The target is an Rrf2 family transcriptional regulator from Gammaproteobacteria.

Target sequence: MQIAKSTDYALRVLIYAFSKQRELVTQQEIADFFDISREHLRKIVHELAKGGFLVTRRGKNGGIALARHASEINVAEVVMLFETKAALIDCDGMACVLSSNCRLRSVFNEADRSFMQTLAKYSLADIVNDSTQRLIFA

Starting nanobody, numbered sequentially along the chain: EVQLVESGGGLVQAGGSLRLFCAASGFTLSDYLVAWLRQAPGKRREWVALISKSGLPVYADSVKDRFTISRDNAKNTVSLQMNSLKPEDTAIYFCARYGGGEPALWGQGTQVTVSS

Here is the predicted structure of the unmutated complex.
């Protein structure tokens, strides 16, 4: 089971911005560091800014930075912002022959809650360590 | 005008219950992710609970099993049922929506005071 690319990249953008907290970072340097297309990154930054996780500044000295203290950014908030477009299981789709069986849906809903509840234990500050910062500043 | 308005706050004894409401006007709340946050005096604002567009709830450890977040799409509201309240739950409670292609929107907050 794998999270969506947008979710993965959103978390990476936030990790990078936190690690460079003393300065604005450009989308180009993030794209280069993680090897993410500029078009995909632009959409992710846009959604993060709309969600209140990033601030963006235009101009020659512009860039992006965290909008909230890293300890106030919950991992589950970010994941749920990007994962709400994709369900773990689509029992309402025509391909799901068991769509009337609420037990299967109930089991996967329980699993989804457990997954998200585990993520809710962690802030952005909790997942960035000295090794992560050294890789980005190196 | 696009607004979120919190209500249902007040003074309650420890062990008691309150139900907060987050009412949306000018937009359809079911199109958005909705969170409750709180800010106690002298502390940073902290995340409390989150509900997805499809109704999946997630909670901070400090309120898990005591608080329940839910949607009422017919009334265009999200609510937070708070049981077994403790003095440390005293805070201004804010609701916020995000996702759905629009900037994040916050309510003005409702005061919850839990006396011992």
């Amino acid at each position: 089971m794998q999270i969506a690319k947008s979710t993965d990249y959103a978390l990476r953008v936030l990790i990078y911005a936190f690690s460079k907290q003393r300065e604005l970072v450009t989308q180009q340097e993030i794209a280069d560091f993680f090897d993410i297309s500029r078009e995909h990154l632009r959409k992710i930054v846009h959604e993060l800014a709309k969600g209140g996780f990033l601030v963006t500044r235009r101009g020659k000295n512009g860039g992006i930075a965290l909008a909230r203290h890293a300890s106030e950014i919950n991992v589950a908030e970010v994941v749920m912002l990007f994962e709400t477009k994709a369900a773990l299981i689509d029992c309402d789709g025509m391909a799901c022959v068991l769509s009337s069986n609420c037990r299967l849906r109930s089991v996967f809903n329980e699993a989804d809650r457990s997954f998200m509840q585990t993520l809710a234990k962690y802030s952005l500050a909790d997942i960035v360590n000295d090794s992560t910062q050294r890789l980005i500043f190196a | 005008e696009v607004q979120l308005v919190e209500s249902g706050g007040g003074l309650v004894q420890a062990g008691g219950s309150l139900r907060l409401f987050c009412a949306a006007s000018g937009f359809t709340l079911s199109d958005y992710l909705v969170a409750w946050l709180r800010q106690a005096p002298g502390k940073r604002r902290e995340w409390v609970a989150l509900i997805s567009k499809s109704g999946l709830p997630v909670y901070a450890d400090s309120v898990k099993d005591r608080f329940t977040i839910s949607r009422d799409n017919a009334k265009n509201t999200v609510s937070l049922q708070m049981n077994s309240l403790k003095p440390e739950d005293t805070a201004i409670y804010f609701c916020a929506r995000y996702g759905g292609g629009e900037p994040a929107l916050w309510g003005q907050g409702t005061q919850v005071t839990v006396s011992s």

All structures and outcomes here come from computational prediction, not from measurement.

## Variant 1: positions 51 and 56

The binder's CDR2 takes valine in place of Ile51 and threonine in place of Leu56. Ile51 only grazes the target's Met80, while Leu56 rests against Met80, Asp112 and Arg113. Following these replacements, the binder is predicted to bind less tightly, and the starting design remains the best so far. No reliable pose emerges. Threonine may offer too little hydrocarbon surface, but the two effects cannot be separated.

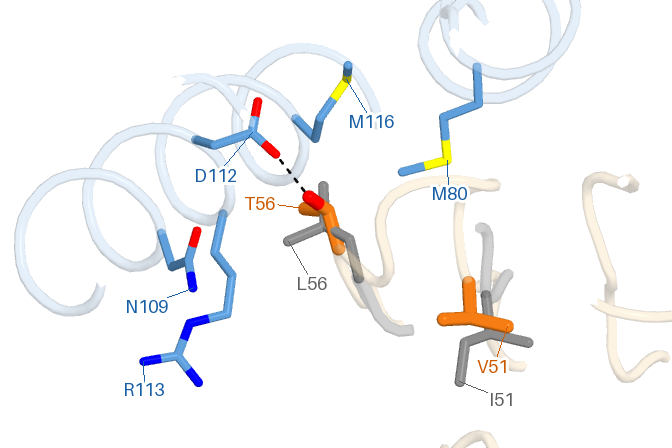
Threonine replaces Leu56 and valine replaces Ile51 near target Met80, Asp112 and Arg113, with old side chains gray, new ones orange and target residues blue. The close-ups each come from a single predicted structure, whose polar contacts are dashed; some don't hold up in repeat predictions, and the text doesn't count them.

## Variant 2: position 99

CDR3 takes leucine in place of Gly99, which lightly touches the target's Leu81. Predicted affinity stands far below that of the best design so far, and the replacement is dropped. The complex cannot be modelled with confidence. Glycine permits backbone angles that other residues resist, and the loop may depend on that freedom.

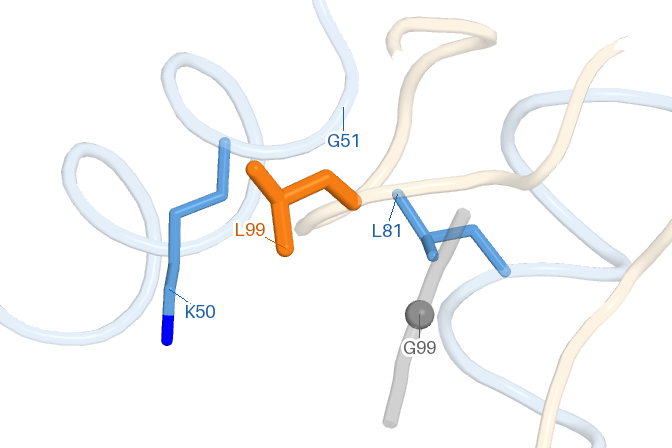
Leucine in place of Gly99, laid onto the earlier design's pose, with target Lys50, Gly51 and Leu81.

## Variant 3: position 53

CDR2 takes arginine in place of Lys53, which just reaches the target's Thr84. This is likely a wash for predicted binding, so lysine stays. Arginine brushes the target's Met80, Leu81 and Glu83 without forming a salt bridge. Exchanging one long, positive side chain for another seems to matter little with such slight contact.

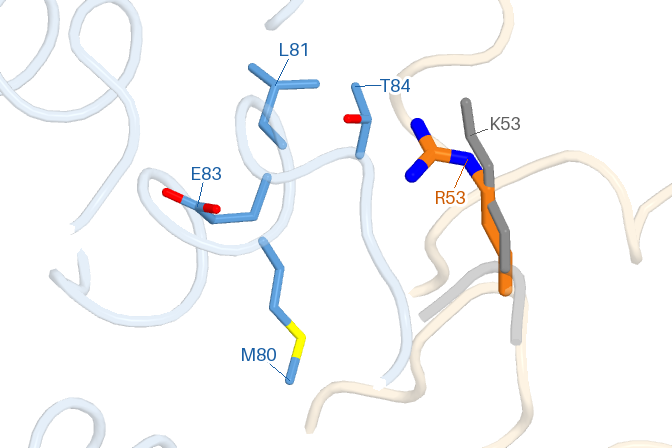
Arginine in place of Lys53, with target Met80, Leu81, Glu83 and Thr84.

## Variant 4: positions 53 and 98

This variant has tyrosine in place of Lys53 in CDR2 and arginine in place of Tyr98 in CDR3. Lys53 grazes the target's Thr84, and Tyr98 hydrogen-bonds to its Glu77. The pair is expected to weaken binding greatly and is discarded. No dependable pose is found. Arginine could in principle pair with Glu77, but may fit poorly where the ring sat; the new tyrosine could also be responsible.

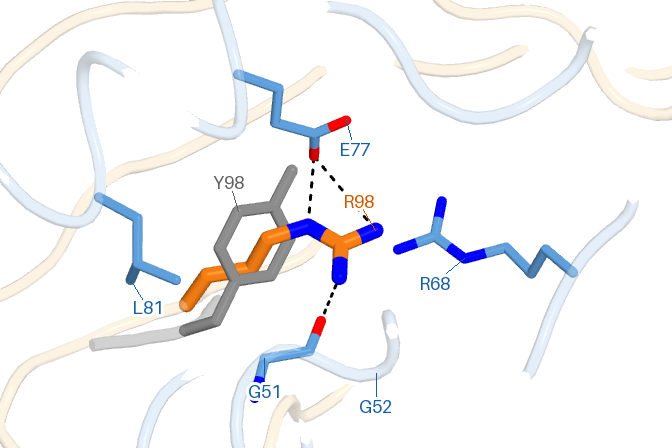
Arginine in place of Tyr98, with target Gly51, Arg68, Glu77 and Leu81.

## Variant 5: positions 50 and 104

The binder takes isoleucine in place of Leu50 in CDR2 and tyrosine in place of Ala104 in CDR3. Leu50 lies against the target's Glu77 and Met80. Ala104 sits on the target's Gly51 and shares a backbone-to-backbone hydrogen bond with its Lys50. With both replacements, the binder is predicted to bind far less tightly, and neither is kept. The pose becomes uncertain. A large ring could push the two backbones apart, though isoleucine's branching may also interfere.

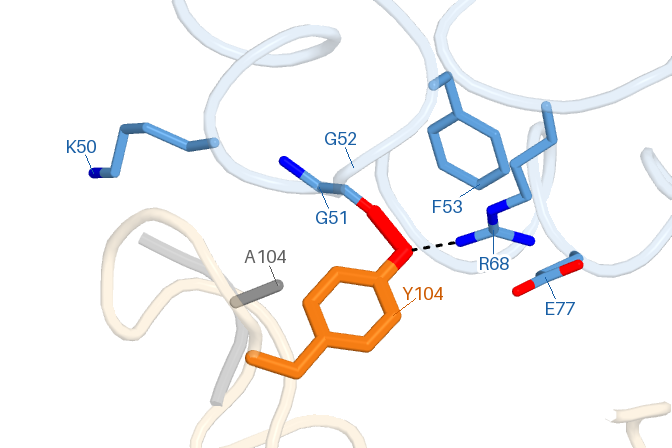
Tyrosine in place of Ala104, with target Lys50, Gly51, Gly52 and Phe53.

## Variant 6: position 50

CDR2 takes phenylalanine in place of Leu50, which contacts the target's Glu77 and Met80. Computed affinity falls below that of the best design so far, which is still the starting one. Again there is no trustworthy pose. The space against this target helix is plausibly too tight for a rigid ring.

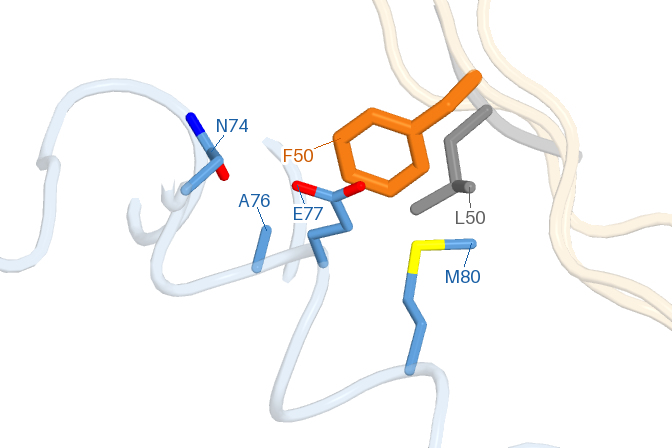
Phenylalanine in place of Leu50, with target Asn74, Ala76, Glu77 and Met80.

## Variant 7: positions 33 and 50

This variant has methionine in place of Leu33 in CDR1 and glycine in place of Leu50 in CDR2. Leu33 packs against the target's Met80 and Leu81, and Leu50 against Glu77 and Met80. The pair is likely an improvement in predicted binding and becomes the best design so far.

Met33 keeps the same partners, while Gly50 barely reaches Met80. The binder's Ser54 gains the target's Ala86, but Ser52 loses its packing on Met80 and Leu56 loses Asp112. Less bulk beside a flexible methionine may let the helix settle more comfortably, although neither replacement is tested alone.

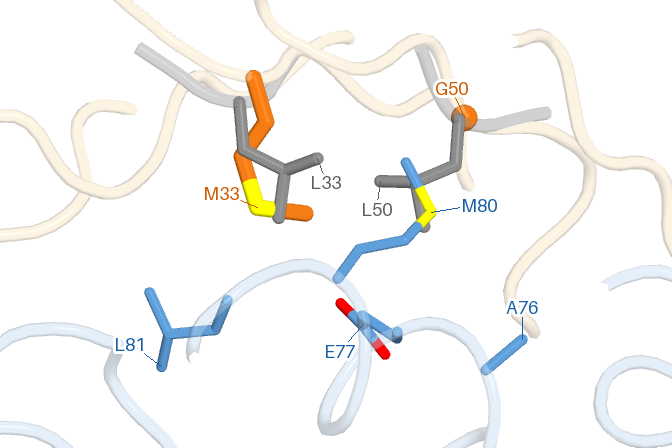
Methionine in place of Leu33 and glycine in place of Leu50, with target Glu77, Met80 and Leu81.

## Variant 8: position 59

CDR2 takes phenylalanine in place of Tyr59, whose backbone hydrogen-bonds to the target's Gln117. This is expected to leave binding as is, and tyrosine is retained. The bond persists, presumably because a backbone contact has no need of the side chain's hydroxyl.

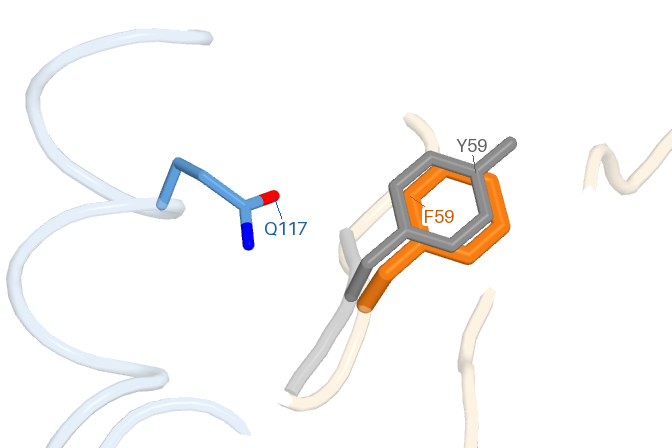
Phenylalanine in place of Tyr59, with target Gln117.

## Variant 9: position 56

CDR2 takes methionine in place of Leu56, which now rests on the target's Arg113. The modelled binder holds the target about as tightly as the best design so far, so leucine stays. Methionine spreads across Asp112, Arg113 and Met116. The wider contact may be offset by the cost of ordering a more flexible side chain.

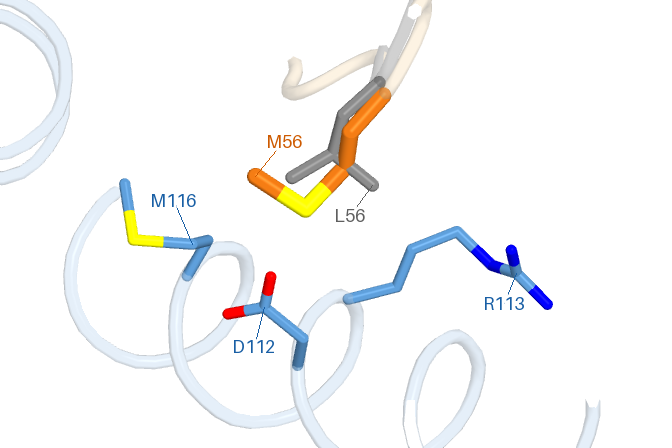
Methionine in place of Leu56, with target Asp112, Arg113 and Met116.

## Variant 10: position 58

CDR2 takes isoleucine in place of Val58, which packs against the target's Met80 and Met116. Predicted affinity stands below that of the best design so far, and valine is kept.

Isoleucine meets the same methionines. Elsewhere, the binder's Leu56 gains Met116, Ser54 loses Ala86, and framework Arg45 comes close to the target's like-charged Arg68. The extra carbon may shift the binder from a snug fit into a less favorable one.

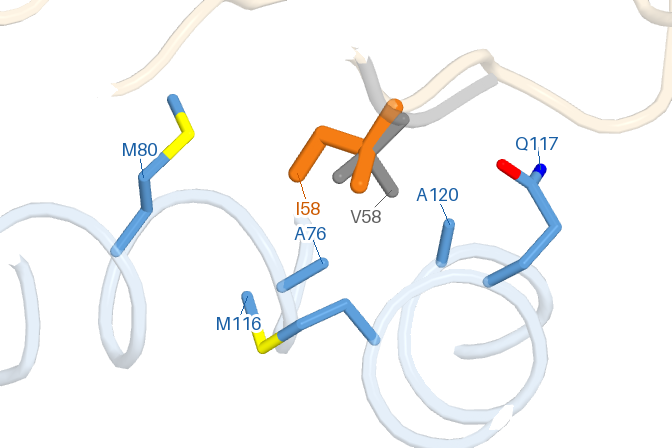
Isoleucine in place of Val58, with target Met80, Met116 and Gln117.

## Variant 11: position 104

CDR3 takes valine in place of Ala104, which sits on the target's Gly51 and bonds backbone to backbone with its Lys50. The prediction makes this a likely improvement, and the variant becomes the best design so far.

Valine preserves both interactions. The binder's Met33 adds the target's Glu77 and Leu56 adds Met116, while Ser54 leaves Ala86. Glycine leaves the target's backbone exposed, and valine probably covers it better than alanine without disturbing the hydrogen bond.

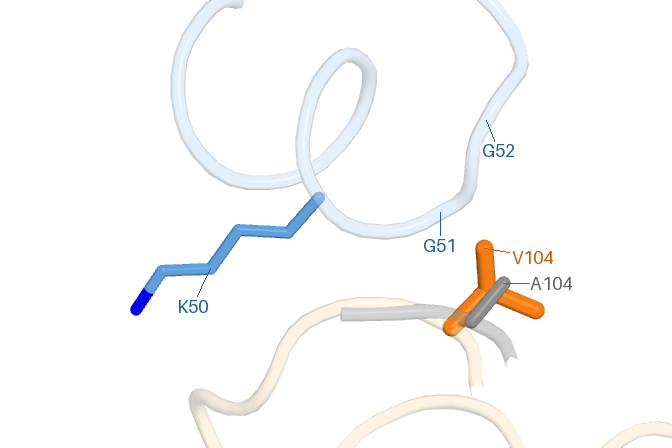
Valine in place of Ala104, with target Lys50, Gly51 and Gly52.

## Variant 12: position 56

CDR2 takes tyrosine in place of Leu56, here lying on the target's Asp112, Arg113 and Met116. This is expected to weaken binding and is not adopted.

Tyrosine keeps those partners and adds hydrogen bonds to the backbone of Asp112 and Arg113. The binder's Tyr98 gains the target's Gly51, while Val58 loses Gln117. These contacts do not readily explain the decline, though the ring may displace neighboring packing.

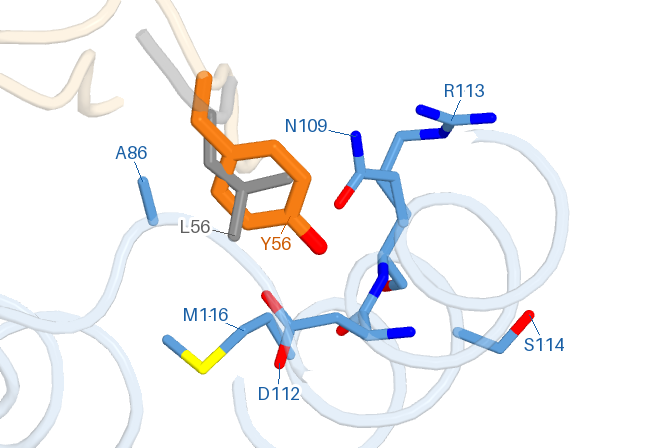
Tyrosine in place of Leu56, with target Asp112, Arg113 and Met116.

## Variant 13: positions 59 and 99

This variant combines phenylalanine in place of Tyr59 with leucine in place of Gly99. Tyr59 bonds through its backbone to the target's Gln117, and Gly99 skims its Leu81. Following these replacements, the binder is predicted to bind far less tightly, and both are dropped. No convincing pose remains. Leucine is the probable cause, since in earlier designs it was just as damaging alone, whereas phenylalanine was neutral.

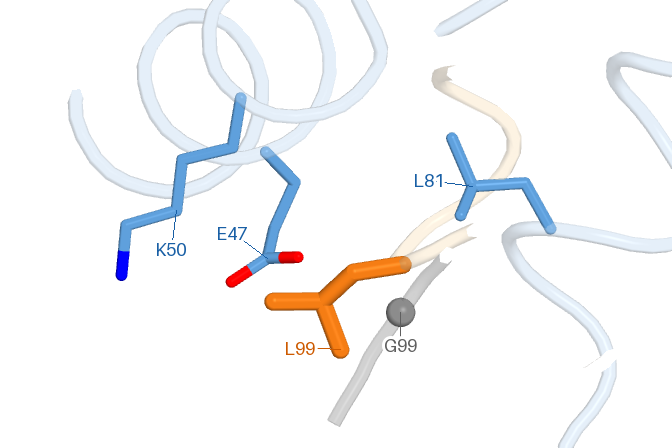
Leucine in place of Gly99, laid onto the earlier design's pose, with target Glu47, Lys50 and Leu81.

## Variant 14: positions 52, 57 and 103

CDR2 takes asparagine in place of Ser52 and alanine in place of Pro57, and CDR3 takes asparagine in place of Pro103. The old residues only brush the target's Met80, Gln117 and Lys50, respectively. Computed affinity rises above that of the best design so far, and all three are carried forward.

The new residues touch the same partners just as lightly. The binder's Tyr98 gains the target's Gly51, but Leu56 loses Met116 and framework Arg44 loses its salt bridge to Glu72. The contacts leave the gain unexplained. Removing prolines may relax the loops, but no single replacement can be credited.

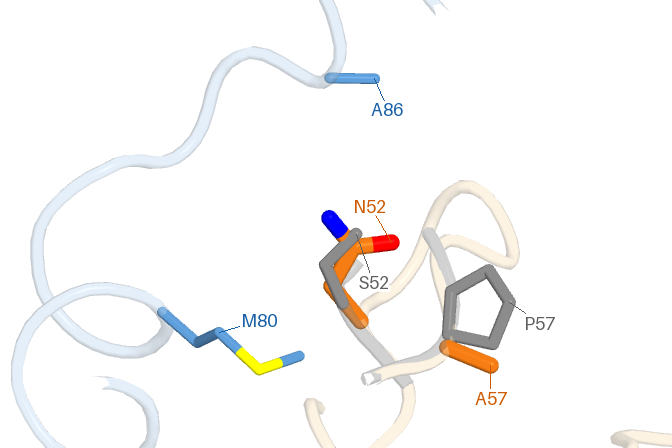
Asparagine in place of Ser52 and alanine in place of Pro57, with target Met80 and Ala86.

## Variant 15: position 56

The updated CDR2 takes methionine in place of Leu56, which packs on the target's Arg113. Predicted binding suggests a wash, and leucine remains. Methionine again extends over Asp112, Arg113 and Met116, so covering more of this helix appears insufficient in itself.

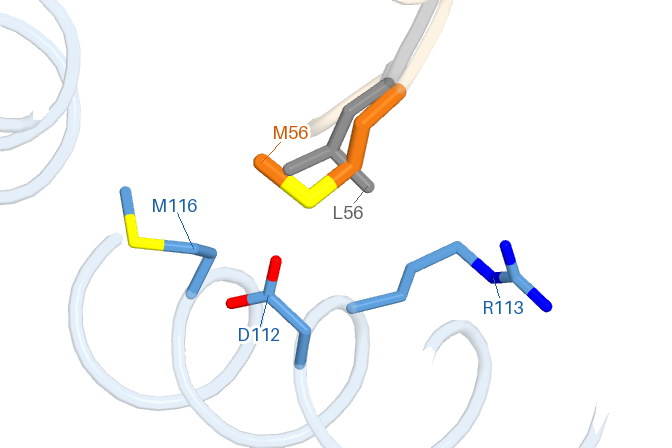
Methionine in place of Leu56, with target Asp112, Arg113 and Met116.

## Variant 16: position 99

CDR3 takes arginine in place of Gly99, which lies at the edge of the target's Leu81. This is expected to weaken binding, so glycine stays.

Arginine finds no lasting partner. The backbone hydrogen bond from the binder's Gly101 moves from the target's Lys50 to Glu47, while Met33 loses Glu77 and Tyr98 loses Phe53. Together with the leucine variants, this suggests that a side chain here distorts CDR3.

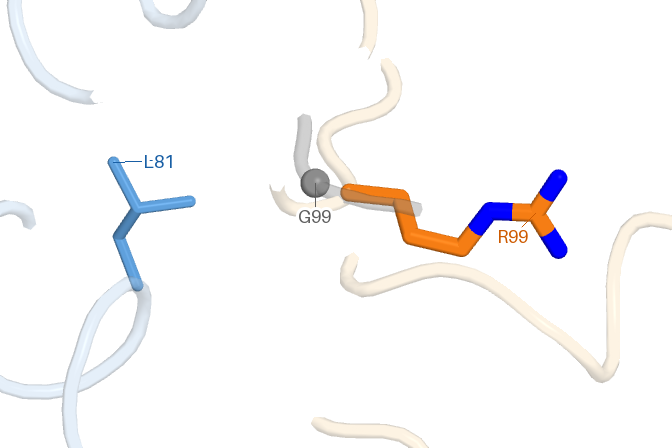
Arginine in place of Gly99, with target Leu81.

## Variant 17: positions 100 and 103

CDR3 takes isoleucine in place of Gly100 and proline in place of Asn103. Gly100 has no persistent target contact, and Asn103 grazes the target's Lys50. With this pair, the binder is predicted to bind less tightly, and neither is kept.

Ile100 packs against the target's Glu47, Leu81 and Phe82, and Pro103 still only grazes Lys50. The binder's Gly101 gains a backbone bond to Glu47, while Met33 loses Leu81. Either replacement could stiffen the loop enough to outweigh the new packing.

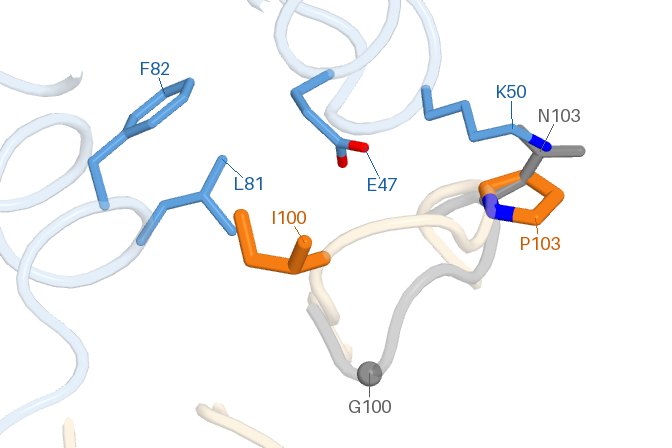
Isoleucine in place of Gly100 and proline in place of Asn103, with the old binder laid onto the new pose near target Glu47, Lys50, Leu81 and Phe82.

## The resulting design

The best design overall is variant 14, carrying Met33, Gly50, Asn52, Ala57, Asn103 and Val104. It is predicted to bind far better than the starting design, with moderate confidence in the modelled interface.

Final sequence: EVQLVESGGGLVQAGGSLRLFCAASGFTLSDYMVAWLRQAPGKRREWVAGINKSGLAVYADSVKDRFTISRDNAKNTVSLQMNSLKPEDTAIYFCARYGGGENVLWGQGTQVTVSS

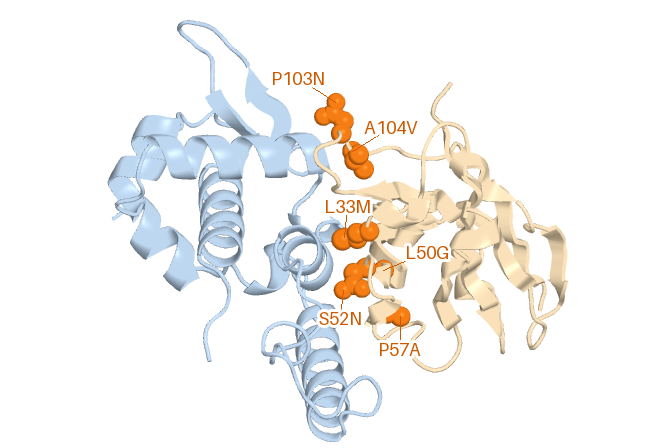
The whole final complex, with the target pale blue, the binder pale orange and side chains that differ from the start as orange spheres.

## What the predictions favor

On the target helix bearing Glu77, Met80 and Leu81, the predictions favor the binder's flexible Met33 paired with Gly50, and Tyr98 hydrogen-bonded to Glu77. At the target's Lys50 and Gly51, they favor backbone hydrogen bonds from the binder's Gly101 and Val104, with valine supplying compact hydrophobic cover.

Along the target's Arg113 to Gln117, modest aliphatic side chains suit the binder: leucine or methionine at 56 and valine at 58. Position 59 contributes through its backbone and accepts tyrosine or phenylalanine. Framework Trp47, never varied, rests on the target's Asn74, Glu77 and Ala120, with Arg44, Asp61 and Lys64 adding further packing. Binder Asn52, Ala57 and Asn103 are supported only as a set.

The predictions argue against replacing the binder's Gly99, placing aromatic rings at 50 or 56, or enlarging Val58. Arginine at 98, tyrosine at 104 and isoleucine at 100 are suspect, though each appears only alongside another replacement. Added contacts alone are a poor guide here: preserving the shape of CDR3 and avoiding crowding against the helices appear to matter more.